An antibody Fv against 8-oxo-dGTP diphosphatase

A phenylalanine sat beside a glutamate in a loop of the 8-oxo-dGTP diphosphatase from Lactobacillaceae, offering an antibody an aromatic ring and a negative charge side by side. Variants of an Fv directed at this site were each compared with the parent, the best design up to that point. All structures and binding effects described here were inferred by computation, and none was measured.

Target sequence: MSKIQVVGAIIIKDHKLLAAQRASNRVLGGYWEFPGGKIEPSETPEAAMSRELKEEFGAKATVFEKFSIDGIAELEFGEVILHCYYVRLDSNISKTIAHDELRWVTPDEALALDWAPSDVAVIKALAKTGFNYEY

Starting Fv: VH: EVQLVESGAEVKKPGSSVKVSCKASGYTFKYNIMHWVRQAPGQGLEWMGGIDLLRGKPYYAQKFQGRVTITADESTSTAYMELSSLRSEDTAVYYCARQNLLTQSGMDVWGQGTTVTVSS VL: QSALTQPASVSGSLGQSVTISCTGTSSDVEGLVEVSWYQQHPGKAPNLMIYEDERSPGVSNRFSGSKSGNTASLTISGLQAEDEADYYCSSGGKNGKQVFGGGTKLTVL

This is the structural model for those sequences.
Amino acid sequence: MSKIQVVGAIIIKDHKLLAAQRASNRVLGGYWEFPGGKIEPSETPEAAMSRELKEEFGAKATVFEKFSIDGIAELEFGEVILHCYYVRLDSNISKTIAHDELRWVTPDEALALDWAPSDVAVIKALAKTGFNYEY
Amino acid sequence: EVQLVESGAEVKKPGSSVKVSCKASGYTFKYNIMHWVRQAPGQGLEWMGGIDLLRGKPYYAQKFQGRVTITADESTSTAYMELSSLRSEDTAVYYCARQNLLTQSGMDVWGQGTTVTVSS
Amino acid sequence: QSALTQPASVSGSLGQSVTISCTGTSSDVEGLVEVSWYQQHPGKAPNLMIYEDERSPGVSNRFSGSKSGNTASLTISGLQAEDEADYYCSSGGKNGKQVFGGGTKLTVL
């Protein structure tokens, strides 16, 4: 696999970001991430974002604009590219099948978490905004 | 070329220890888990433990907790597995196998295996 | 004695299909997660065939993986002589652990 395209959700409420801890039985278990997943063939990034939140959280969501910074983790065989979107949850989270913990974090709290390698550049840039996005 | 090369075969006495090395080449060592899997003669694969090289954190199967130590040296791209208090039932082939953390695949590269024989 | 149960052996004729099952127990595996399938020929190291439902690079499309409930399956279609080998499933466990099935010997008739 030479390139992997992934979407991640920037979910902000009351100046806090929803961070998600990968379940301990998954690859990168225990790392924190923007909830999301791989973009499937012929799928738009926005459709992937909605599908992943429904699958992982059982949640309805409205996908807003893309964050300007992509996450990139380079490999010997290619790279992982994380495309993050501002997302508003339109329903409660009814399940958490892929994560052990969800946490609402301030910018400083977010920077203290152990983020997955592909997510690090995004959270560093996003924390500078102060989590002020208005939907 | 991606390779894992293990140290040579060993013959050990009961109660002693063995330390098997696994040298990696052809890929970035850091973004991987190095697993250790053994196979006794005529038996199946048994996971012993592994080390998340990105975090520097080892994981052990409960059966081997207290007898196995897994470490790594990033400067030489080498992982180690040490098994202490050896018994005859520890006679097996010991494999290292890598799993890439970022591509999220299985154990896609295996060492050639190290035969450890424990006999009195 | 494995936490993942596989049949000890399966057999099939050249050109036919076989399916090898892998079932987790609730006490040892909290659901099947990131299931992989490995092929091992005598005297050789295991070789990754399937991760989840994705074939490893270079693996024939005759090999496919699936999962339903707490059972994963490896299906091999169009059996060939070189498919005769031992097959192992694996699943993720709590706290970064891994679990292997007991293995299945495939005989091609």
């Amino acid at each position: 696999m030479s390139k992997i395209q992934v979407v991640g959700a920037i979910i902000i409420k009351d100046h806090k970001l929803l961070a998600a801890q990968r379940a301990s039985n998954r690859v990168l278990g225990g790392y924190w991430e923007f909830p999301g997943g791989k973009i499937e063939p012929s799928e738009t990034p926005e459709a992937a974002m909605s599908r992943e939140l429904k699958e992982e959280f059982g949640a309805k969501a409205t996908v807003f604009e893309k964050f300007s910074i992509d996450g990139i983790a380079e490999l010997e065989f290619g790279e992982v590219i994380l495309h993050c979107y501002y997302v508003r949850l339109d329903s409660n989270i009814s399940k958490t099948i892929a994560h052990d913990e969800l946490r609402w974090v301030t910018p400083d709290e977010a920077l203290a978490l152990d983020w997955a390698p592909s997510d690090v550049a995004v959270i560093k840039a996003l924390a500078k905004t102060g989590f002020n996005y208005e939907y | 070329e991606v390779q894992l090369v293990e140290s040579g075969a060993e013959v050990k006495k009961p109660g002693s220890s063995v330390k098997v090395s696994c040298k990696a080449s052809g890929y970035t060592f850091k973004y991987n888990i190095m697993h250790w899997v053994r196979q006794a003669p005529g038996q199946g694969l048994e996971w012993m433990g592994g080390i998340d090289l990105l975090r520097g954190k080892p994981y052990y199967a409960q059966k081997f907790q207290g007898r196995v130590t897994i470490t790594a040296d990033e400067s030489t791209s080498t992982a180690y597995m040490e098994l202490s208090s050896l018994r005859s039932e520890d006679t097996a082939v010991y494999y290292c196998a890598r799993q890439n953390l970022l591509t999220q695949s299985g154990m896609d590269v295996w060492g050639q295996g190290t035969t450890v024989t424990v006999s009195s | 004695q494995s936490a993942l149960t596989q049949p000890a052996s399966v057999s099939g004729s050249l050109g036919q299909s076989v399916t090898i099952s892998c079932t987790g127990t609730s006490s040892d595996v909290e659901g099947l997660v990131e299931v992989s399938w490995y092929q091992q020929h005598p005297g050789k190291a295991p070789n990754l065939m399937i991760y989840e439902d994705e074939r490893s690079p270079g693996v024939s499309n005759r090999f496919s993986g699936s999962k339903s409930g707490n059972t994963a399956s490896l299906t091999i279609s169009g059996l060939q002589a070189e498919d005769e080998a031992d097959y192992y499933c694996s699943s993720g466990g709590k706290n970064g652990k891994q679990v292997f099935g007991g293995g299945t010997k495939l005989t091609v008739l």

Residues are numbered sequentially along each chain. In the starting model, the heavy chain met the target's Phe77 and Glu76, while its third complementarity-determining loop, CDR-H3, lay against the nonpolar Ile4, Val27, Leu28, Leu75 and Pro117. The light chain engaged the target loop from Ser24 to Val27.

The first variant combined heavy-chain Thr28Asn and Thr103Ile with light-chain Gly96His. Thr28 had grazed target Glu76, Thr103 had rested on Ile4 and Leu75, and Gly96 had shared a backbone hydrogen bond with Ser24. The variant's affinity was estimated to be lower than the parent's. It could not be placed reliably on the target, so no contact explained the loss.

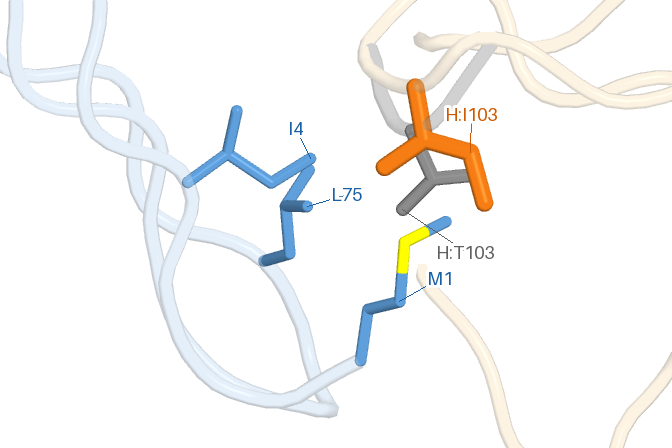
Heavy-chain Thr103Ile is overlaid on the parent's pose, with the old side chain gray, the new one orange, and target Met1, Ile4 and Leu75 blue. Throughout, dashed lines are the polar contacts of just the one model drawn; some don't hold up in repeat predictions, and the text doesn't count them.

Heavy-chain Leu54Val and Arg98Lys were tried with light-chain Asn95Trp. Leu54 in CDR-H2 had touched target Tyr31 and Pro117, Arg98 had formed a salt bridge with Glu76, and the Asn95 backbone had bonded to Ser24. The computed verdict was a large loss. No dependable binding geometry emerged, though the shorter valine may have left a gap or the tryptophan crowded the target loop.

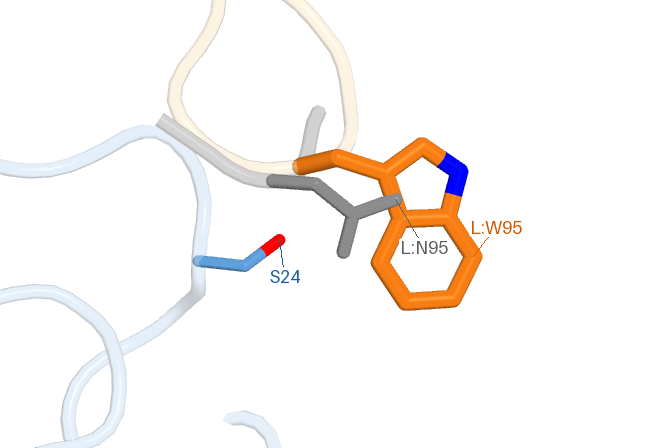
Light-chain Asn95Trp is overlaid on the parent's pose beside target Ser24.

Heavy-chain Asp52Gly and Leu101Asn came with light-chain Gly93Phe. Leu101 had lain against target Leu28, while Asp52 had only brushed Tyr31, and Gly93 had skimmed Ser24 and Asn25. Introduced into the parent, the substitutions produced a large predicted loss in binding. The pose was uncertain, but a polar amide plausibly made a poor partner for leucine, and phenylalanine may have needed more room than glycine had left.

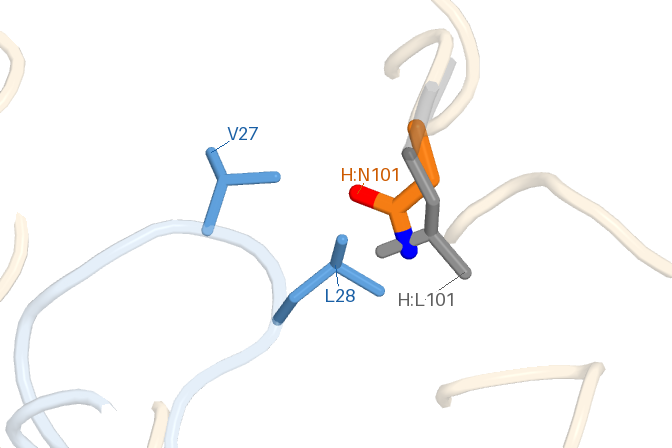
Heavy-chain Leu101Asn is overlaid on the parent's pose near target Val27 and Leu28.

Heavy-chain Leu102Ile was paired with light-chain Val35Leu. Leu102 in CDR-H3 had contacted target Leu75 and Pro117, whereas Val35 had no lasting partner on the target. With this pair, the Fv's modelled hold tightened, and the variant became the parent. Ile102 kept the old contacts and added Ala73 and Val80, perhaps because its branching suited the nonpolar patch, although Leu35, still out of contact, could have acted indirectly. Elsewhere, heavy-chain Thr28 gained hydrogen bonds to target Glu76 as Arg98 lost its salt bridge, and light-chain Glu54 paired with target Lys38.

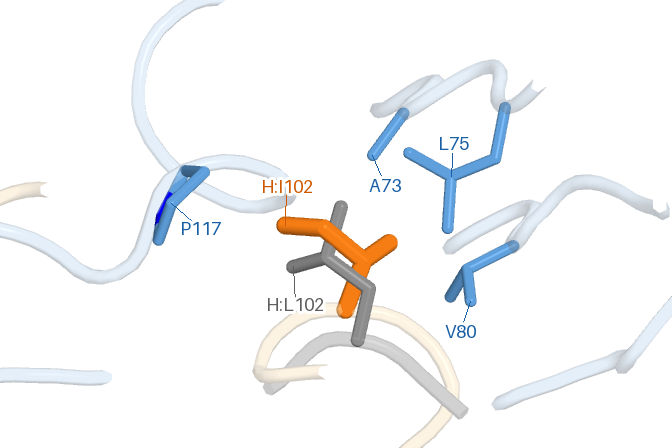
Heavy-chain Leu102Ile is shown among target Ala73, Leu75, Val80 and Pro117.

Heavy-chain Tyr27Trp and light-chain Val33Tyr were examined next. Tyr27 in CDR-H1 had grazed target Glu76, and Val33 in CDR-L1 had rested on Asn25 and Arg26. Predicted binding was diminished. Trp27 scarcely reached Phe77, while Tyr33 kept the valine's contacts and bonded to the backbone of target Ile97. The light-chain Glu30 backbone also bonded to target Asn25, so the contacts left the decline unexplained.

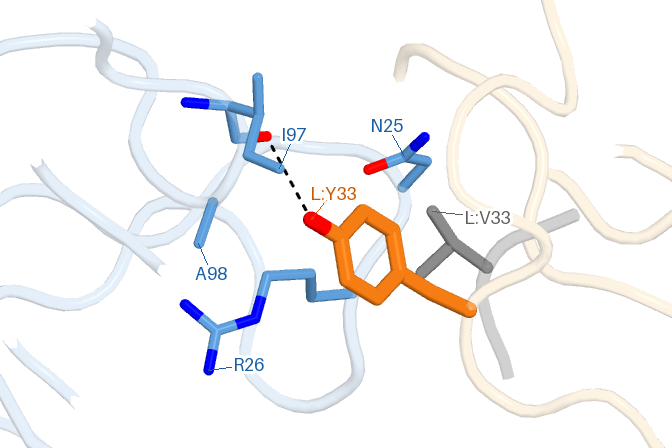
Light-chain Val33Tyr is shown with target Asn25, Arg26, Ile97 and Ala98.

Heavy-chain Thr103Ile and Gln104Glu changed neighbours in CDR-H3. Thr103 had touched target Ile4, and Gln104 had hydrogen-bonded to Arg22 while leaning on Val27. The variant's affinity was estimated to be close to that of the parent, which was retained. Ile103 met Leu75 and Gly78, and Glu104 formed a salt bridge with Arg22 without leaving Val27. The cost of stripping water from a carboxylate may have offset the new attraction.

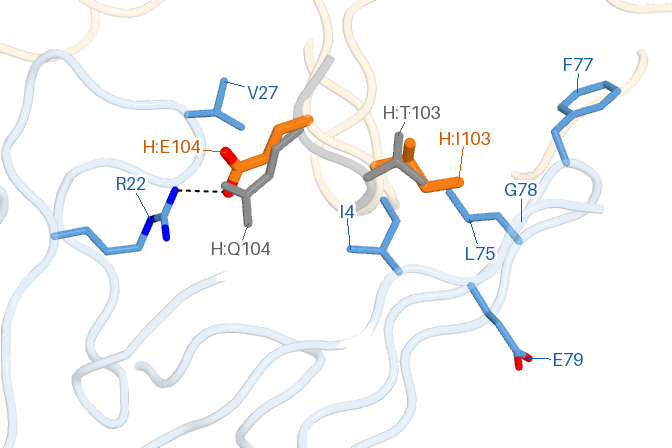
Heavy-chain Thr103Ile and Gln104Glu are shown near target Ile4, Arg22, Val27, Leu75 and Gly78.

Another variant carried heavy-chain Arg55Ser and Thr103Val. Arg55 in CDR-H2 had lain against target Tyr31, hydrogen-bonding to it and to the Gly29 backbone, while Thr103 had touched Ile4. The prediction was a large loss. No reliable complex was obtained. Since valine nearly matches threonine in shape, the likelier cause was that serine lacked arginine's reach and charge.

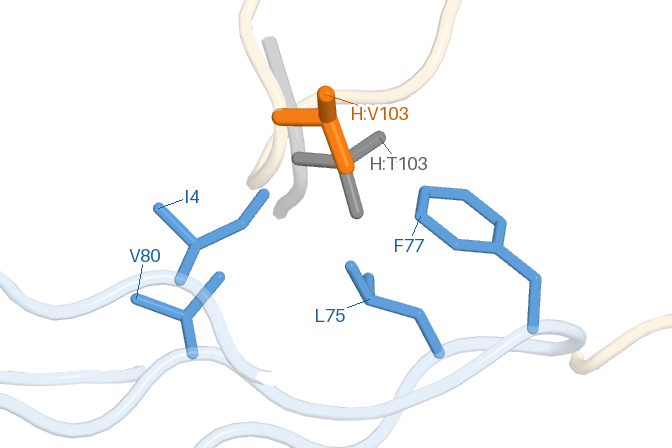
Heavy-chain Thr103Val is shown with target Ile4, Leu75, Phe77 and Val80.

Heavy-chain Tyr31Leu and Gln104Met followed. This CDR-H1 tyrosine had rested on target Leu75, and Gln104 had engaged Arg22 and Val27. Placed in the parent, the pair caused a steep fall in computed binding. The geometry was unresolved, but methionine probably could not replace the amide's hydrogen bond to Arg22, and losing the aromatic ring may have added to the cost.

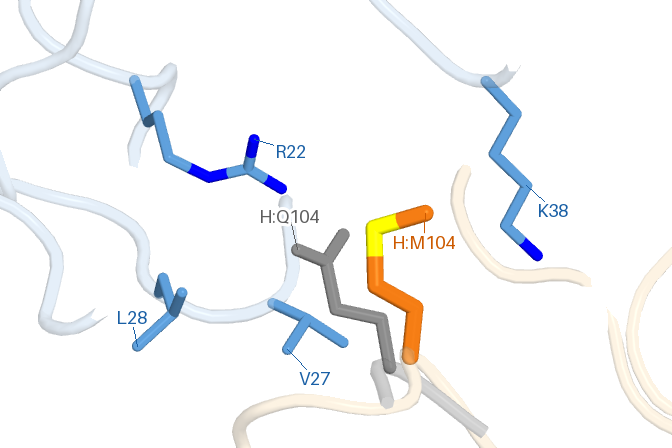
Heavy-chain Gln104Met is shown with target Arg22, Val27, Leu28 and Lys38.

Light-chain Gly93Ala and Gly96His altered CDR-L3. Gly93 had skimmed target Ser24 and Asn25, and Gly96 had bonded backbone to backbone with Ser24. With these substitutions, the predicted hold on the target tightened, and the variant became the parent. Ala93 remained marginal, while His96 kept the backbone bond and laid its side chain against Ser24 and Gly29. Added packing or a stiffer loop could have explained the gain. Heavy-chain Asp52 also bonded to target Tyr31, and Arg55 traded its hydrogen bonds to Gly29 and Tyr31 for the Gly30 backbone.

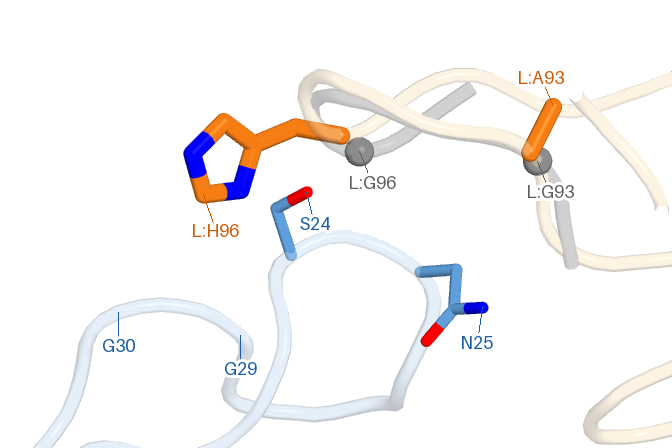
Light-chain Gly96His and Gly93Ala are shown with target Ser24, Asn25, Gly29 and Gly30.

Heavy-chain Thr28Asn and Thr103Ile were examined with the reversion Ile102Leu. Thr28 had grazed target Glu76, Thr103 had touched Leu75, and Ile102 had covered Ala73, Leu75 and Pro117. Modelled binding was essentially unaffected, and the parent stayed. The pose nevertheless shifted, taking Leu102 onto target Leu28, Leu75, Glu76 and Phe77 and leaving Ile103 just brushing Val27. Heavy-chain Leu101 and Gln104 exchanged packing for hydrogen bonds to the target backbone, suggesting a different arrangement of similar worth.

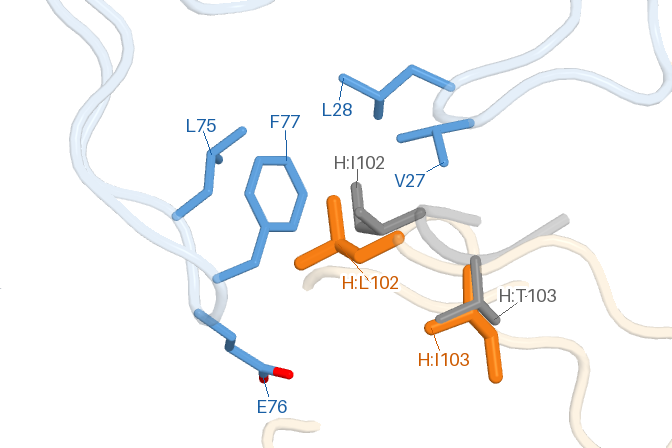
Heavy-chain Ile102Leu and Thr103Ile are shown near target Val27, Leu28, Leu75, Glu76 and Phe77, with the parent overlaid on the new pose.

Light-chain Gly92Ser and Ala93Thr replaced residues that had both lightly touched target Asn25, with Ala93 also near Ser24. The variant's affinity was estimated to be far below the parent's. Ser92 pressed against Asn25 and bonded to its backbone, while Thr93 gained nothing. Heavy-chain Asp52 lost its bond to target Tyr31, and light-chain Val33 left Arg26. Larger side chains at this part of CDR-L3 may have disturbed the surrounding loops.

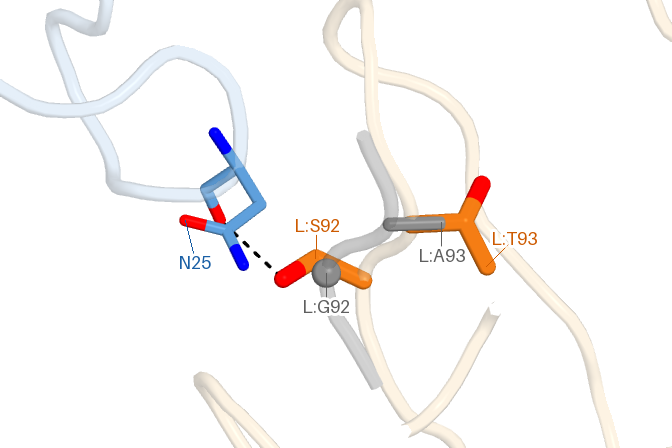
Light-chain Ala93Thr and Gly92Ser are shown beside target Asn25.

Heavy-chain Leu101Ile was combined with light-chain Glu54Lys and His96Phe. Leu101 had touched target Leu28, Glu54 in CDR-L2 had paired with Lys38, and His96 had met Ser24 and Gly29. The computed verdict was a loss. Ile101 and Phe96 preserved their predecessors' contacts, but Lys54 found no steady partner. The charge reversal, which replaced a salt bridge with like charges, was the most plausible cause.

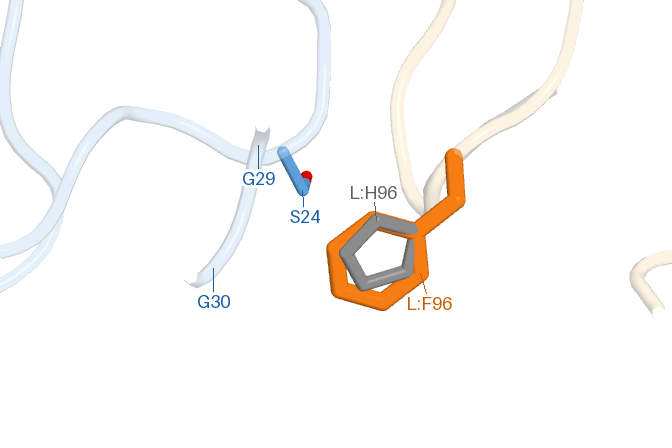
Light-chain His96Phe is shown with target Ser24, Gly29 and Gly30.

Heavy-chain Thr28Asn and Thr103Ile were then tried as a pair. Thr28 had grazed target Glu76, and Thr103 had rested on Leu75. Introduced into the parent, they produced no appreciable change in predicted binding and were not kept. The Asn28 backbone bonded to Glu76, and Ile103 reached Ile4 and Phe77, apparently an even exchange.

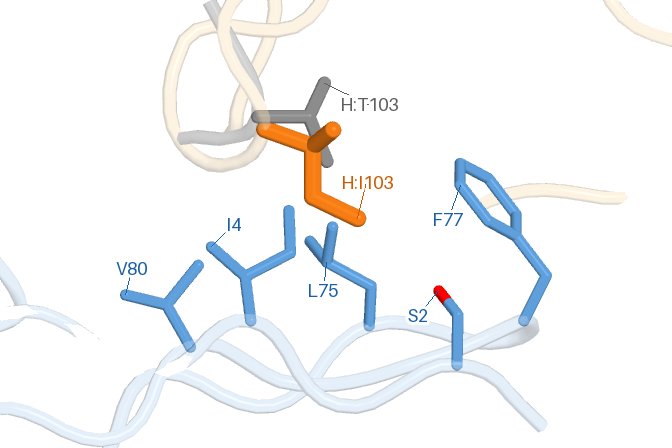
Heavy-chain Thr103Ile is shown among target Ser2, Ile4, Leu75, Phe77 and Val80.

Heavy-chain Asn100Asp was joined by light-chain Tyr51Pro in the framework. Both original residues had brushed target Val27, and Asn100 had also skimmed Leu75. With this pair, the modelled hold loosened greatly. Asp100 stayed marginal, Pro51 lost contact, and the links from heavy-chain Asp52 to target Tyr31 and from light-chain Glu54 to Lys38 disappeared. Proline may have distorted the approach to CDR-L2, and aspartate may have been ill suited to nonpolar neighbours.

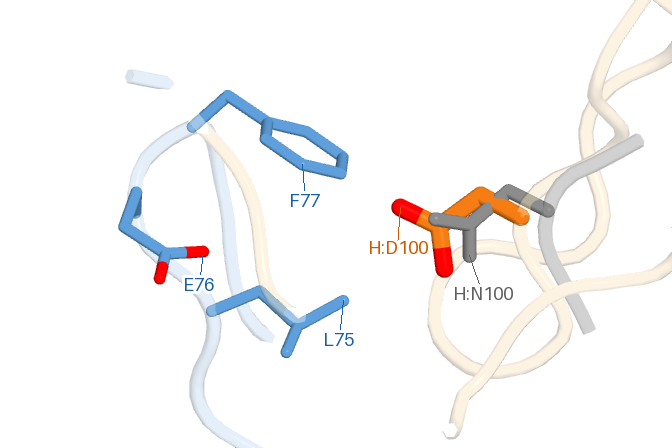
Heavy-chain Asn100Asp is shown with target Leu75, Glu76 and Phe77.

Heavy-chain Tyr27Arg, Arg98Tyr and Thr103Ile were examined together. Tyr27 had rested on target Glu76, Arg98 had grazed Phe77, and Thr103 had touched Leu75. Predicted binding was greatly enhanced, and the variant became the parent. Arg27 lay against Phe77, Ile103 spread over Ile4, Phe77, Gly78 and Glu79, and Tyr98 made no lasting target contact. Arginine may have suited an aromatic ring flanked by acidic residues. Because Ile103 had appeared earlier without a gain, the benefit probably depended on one or both of its companions.

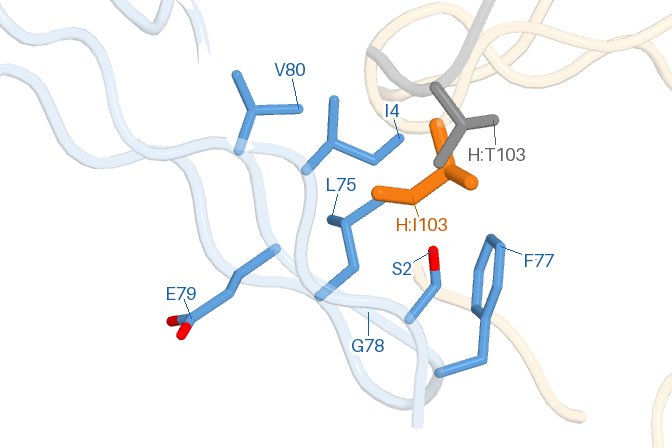
Heavy-chain Thr103Ile is shown among target Ile4, Leu75, Phe77, Gly78 and Glu79.

Heavy-chain Ile103His was paired with light-chain Ala93Gln. Ile103 had covered target Ile4 and Phe77 through Glu79, and Ala93 had skimmed Ser24 and Asn25. The variant's affinity was estimated to be much lower than the parent's. His103 touched Ile4 and Leu75 but gave up the stretch beginning at Phe77, while Gln93 remained marginal. Poorer packing by the polar ring, crowding in CDR-L3, or both could have been responsible.

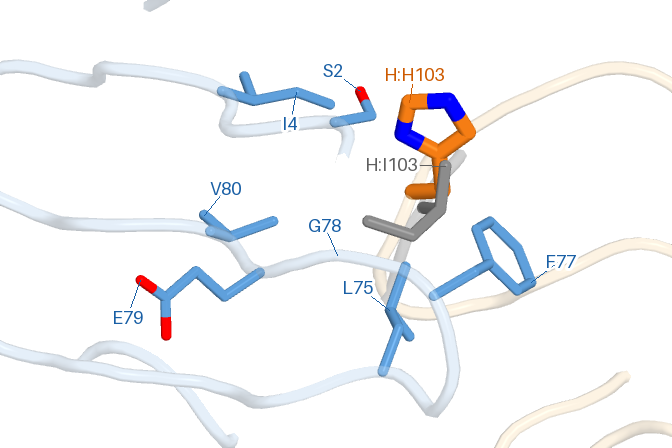
Heavy-chain Ile103His is shown among target Ile4, Leu75, Phe77, Gly78 and Glu79.

The best design overall carried heavy-chain Tyr27Arg, Arg98Tyr, Leu102Ile and Thr103Ile with light-chain Val35Leu, Gly93Ala and Gly96His. It was predicted to bind far better than the starting Fv, and its interface was modelled with confidence.

Final Fv: VH: EVQLVESGAEVKKPGSSVKVSCKASGRTFKYNIMHWVRQAPGQGLEWMGGIDLLRGKPYYAQKFQGRVTITADESTSTAYMELSSLRSEDTAVYYCAYQNLIIQSGMDVWGQGTTVTVSS VL: QSALTQPASVSGSLGQSVTISCTGTSSDVEGLVELSWYQQHPGKAPNLMIYEDERSPGVSNRFSGSKSGNTASLTISGLQAEDEADYYCSSGAKNHKQVFGGGTKLTVL

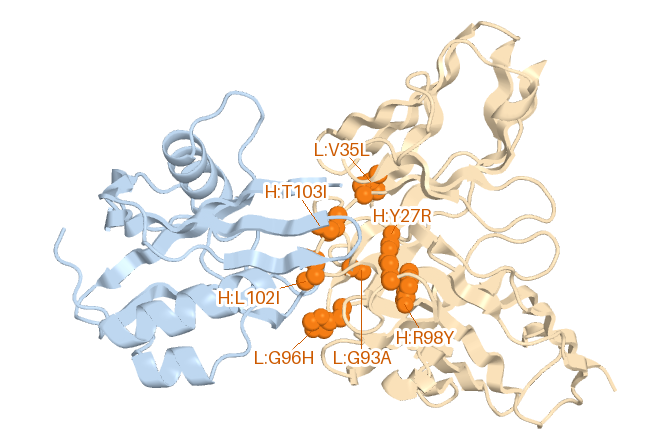
The final complex is shown with the target pale blue, the Fv pale orange, and side chains that differ from the start as orange spheres.

The predictions favored aliphatic side chains at heavy-chain positions 101 to 103, covering target Leu28, Ala73, Leu75, Pro117, Ile4 and Phe77. Either leucine or isoleucine served at 102, and Ile103 did best in company with heavy-chain Arg27, which also met Phe77, and Tyr98. Around this centre they favored matched polar groups: heavy-chain Thr28 for target Glu76, Asp52 for Tyr31, Arg55 for Gly30 and Asp114, glutamine or glutamate at 104 for Arg22, and light-chain Glu54 for Lys38. Along the target's Ser24 loop, they favored small residues at light-chain 92 and 93 and histidine at 96, with light-chain Val33, Glu34 and Asn95 left in place.

Designs fared worse in the predictions when they shortened heavy-chain Leu54 or Arg55, made Leu101 polar, or replaced heavy-chain Tyr31 and Gln104 with nonpolar chains. The same held for those that enlarged light-chain 93 beyond alanine, put large aromatics at light-chain 33 or 95, reversed the charge of Glu54, or placed proline at light-chain 51. Each of these substitutions came with others, so the cautions apply most firmly to the combinations tried.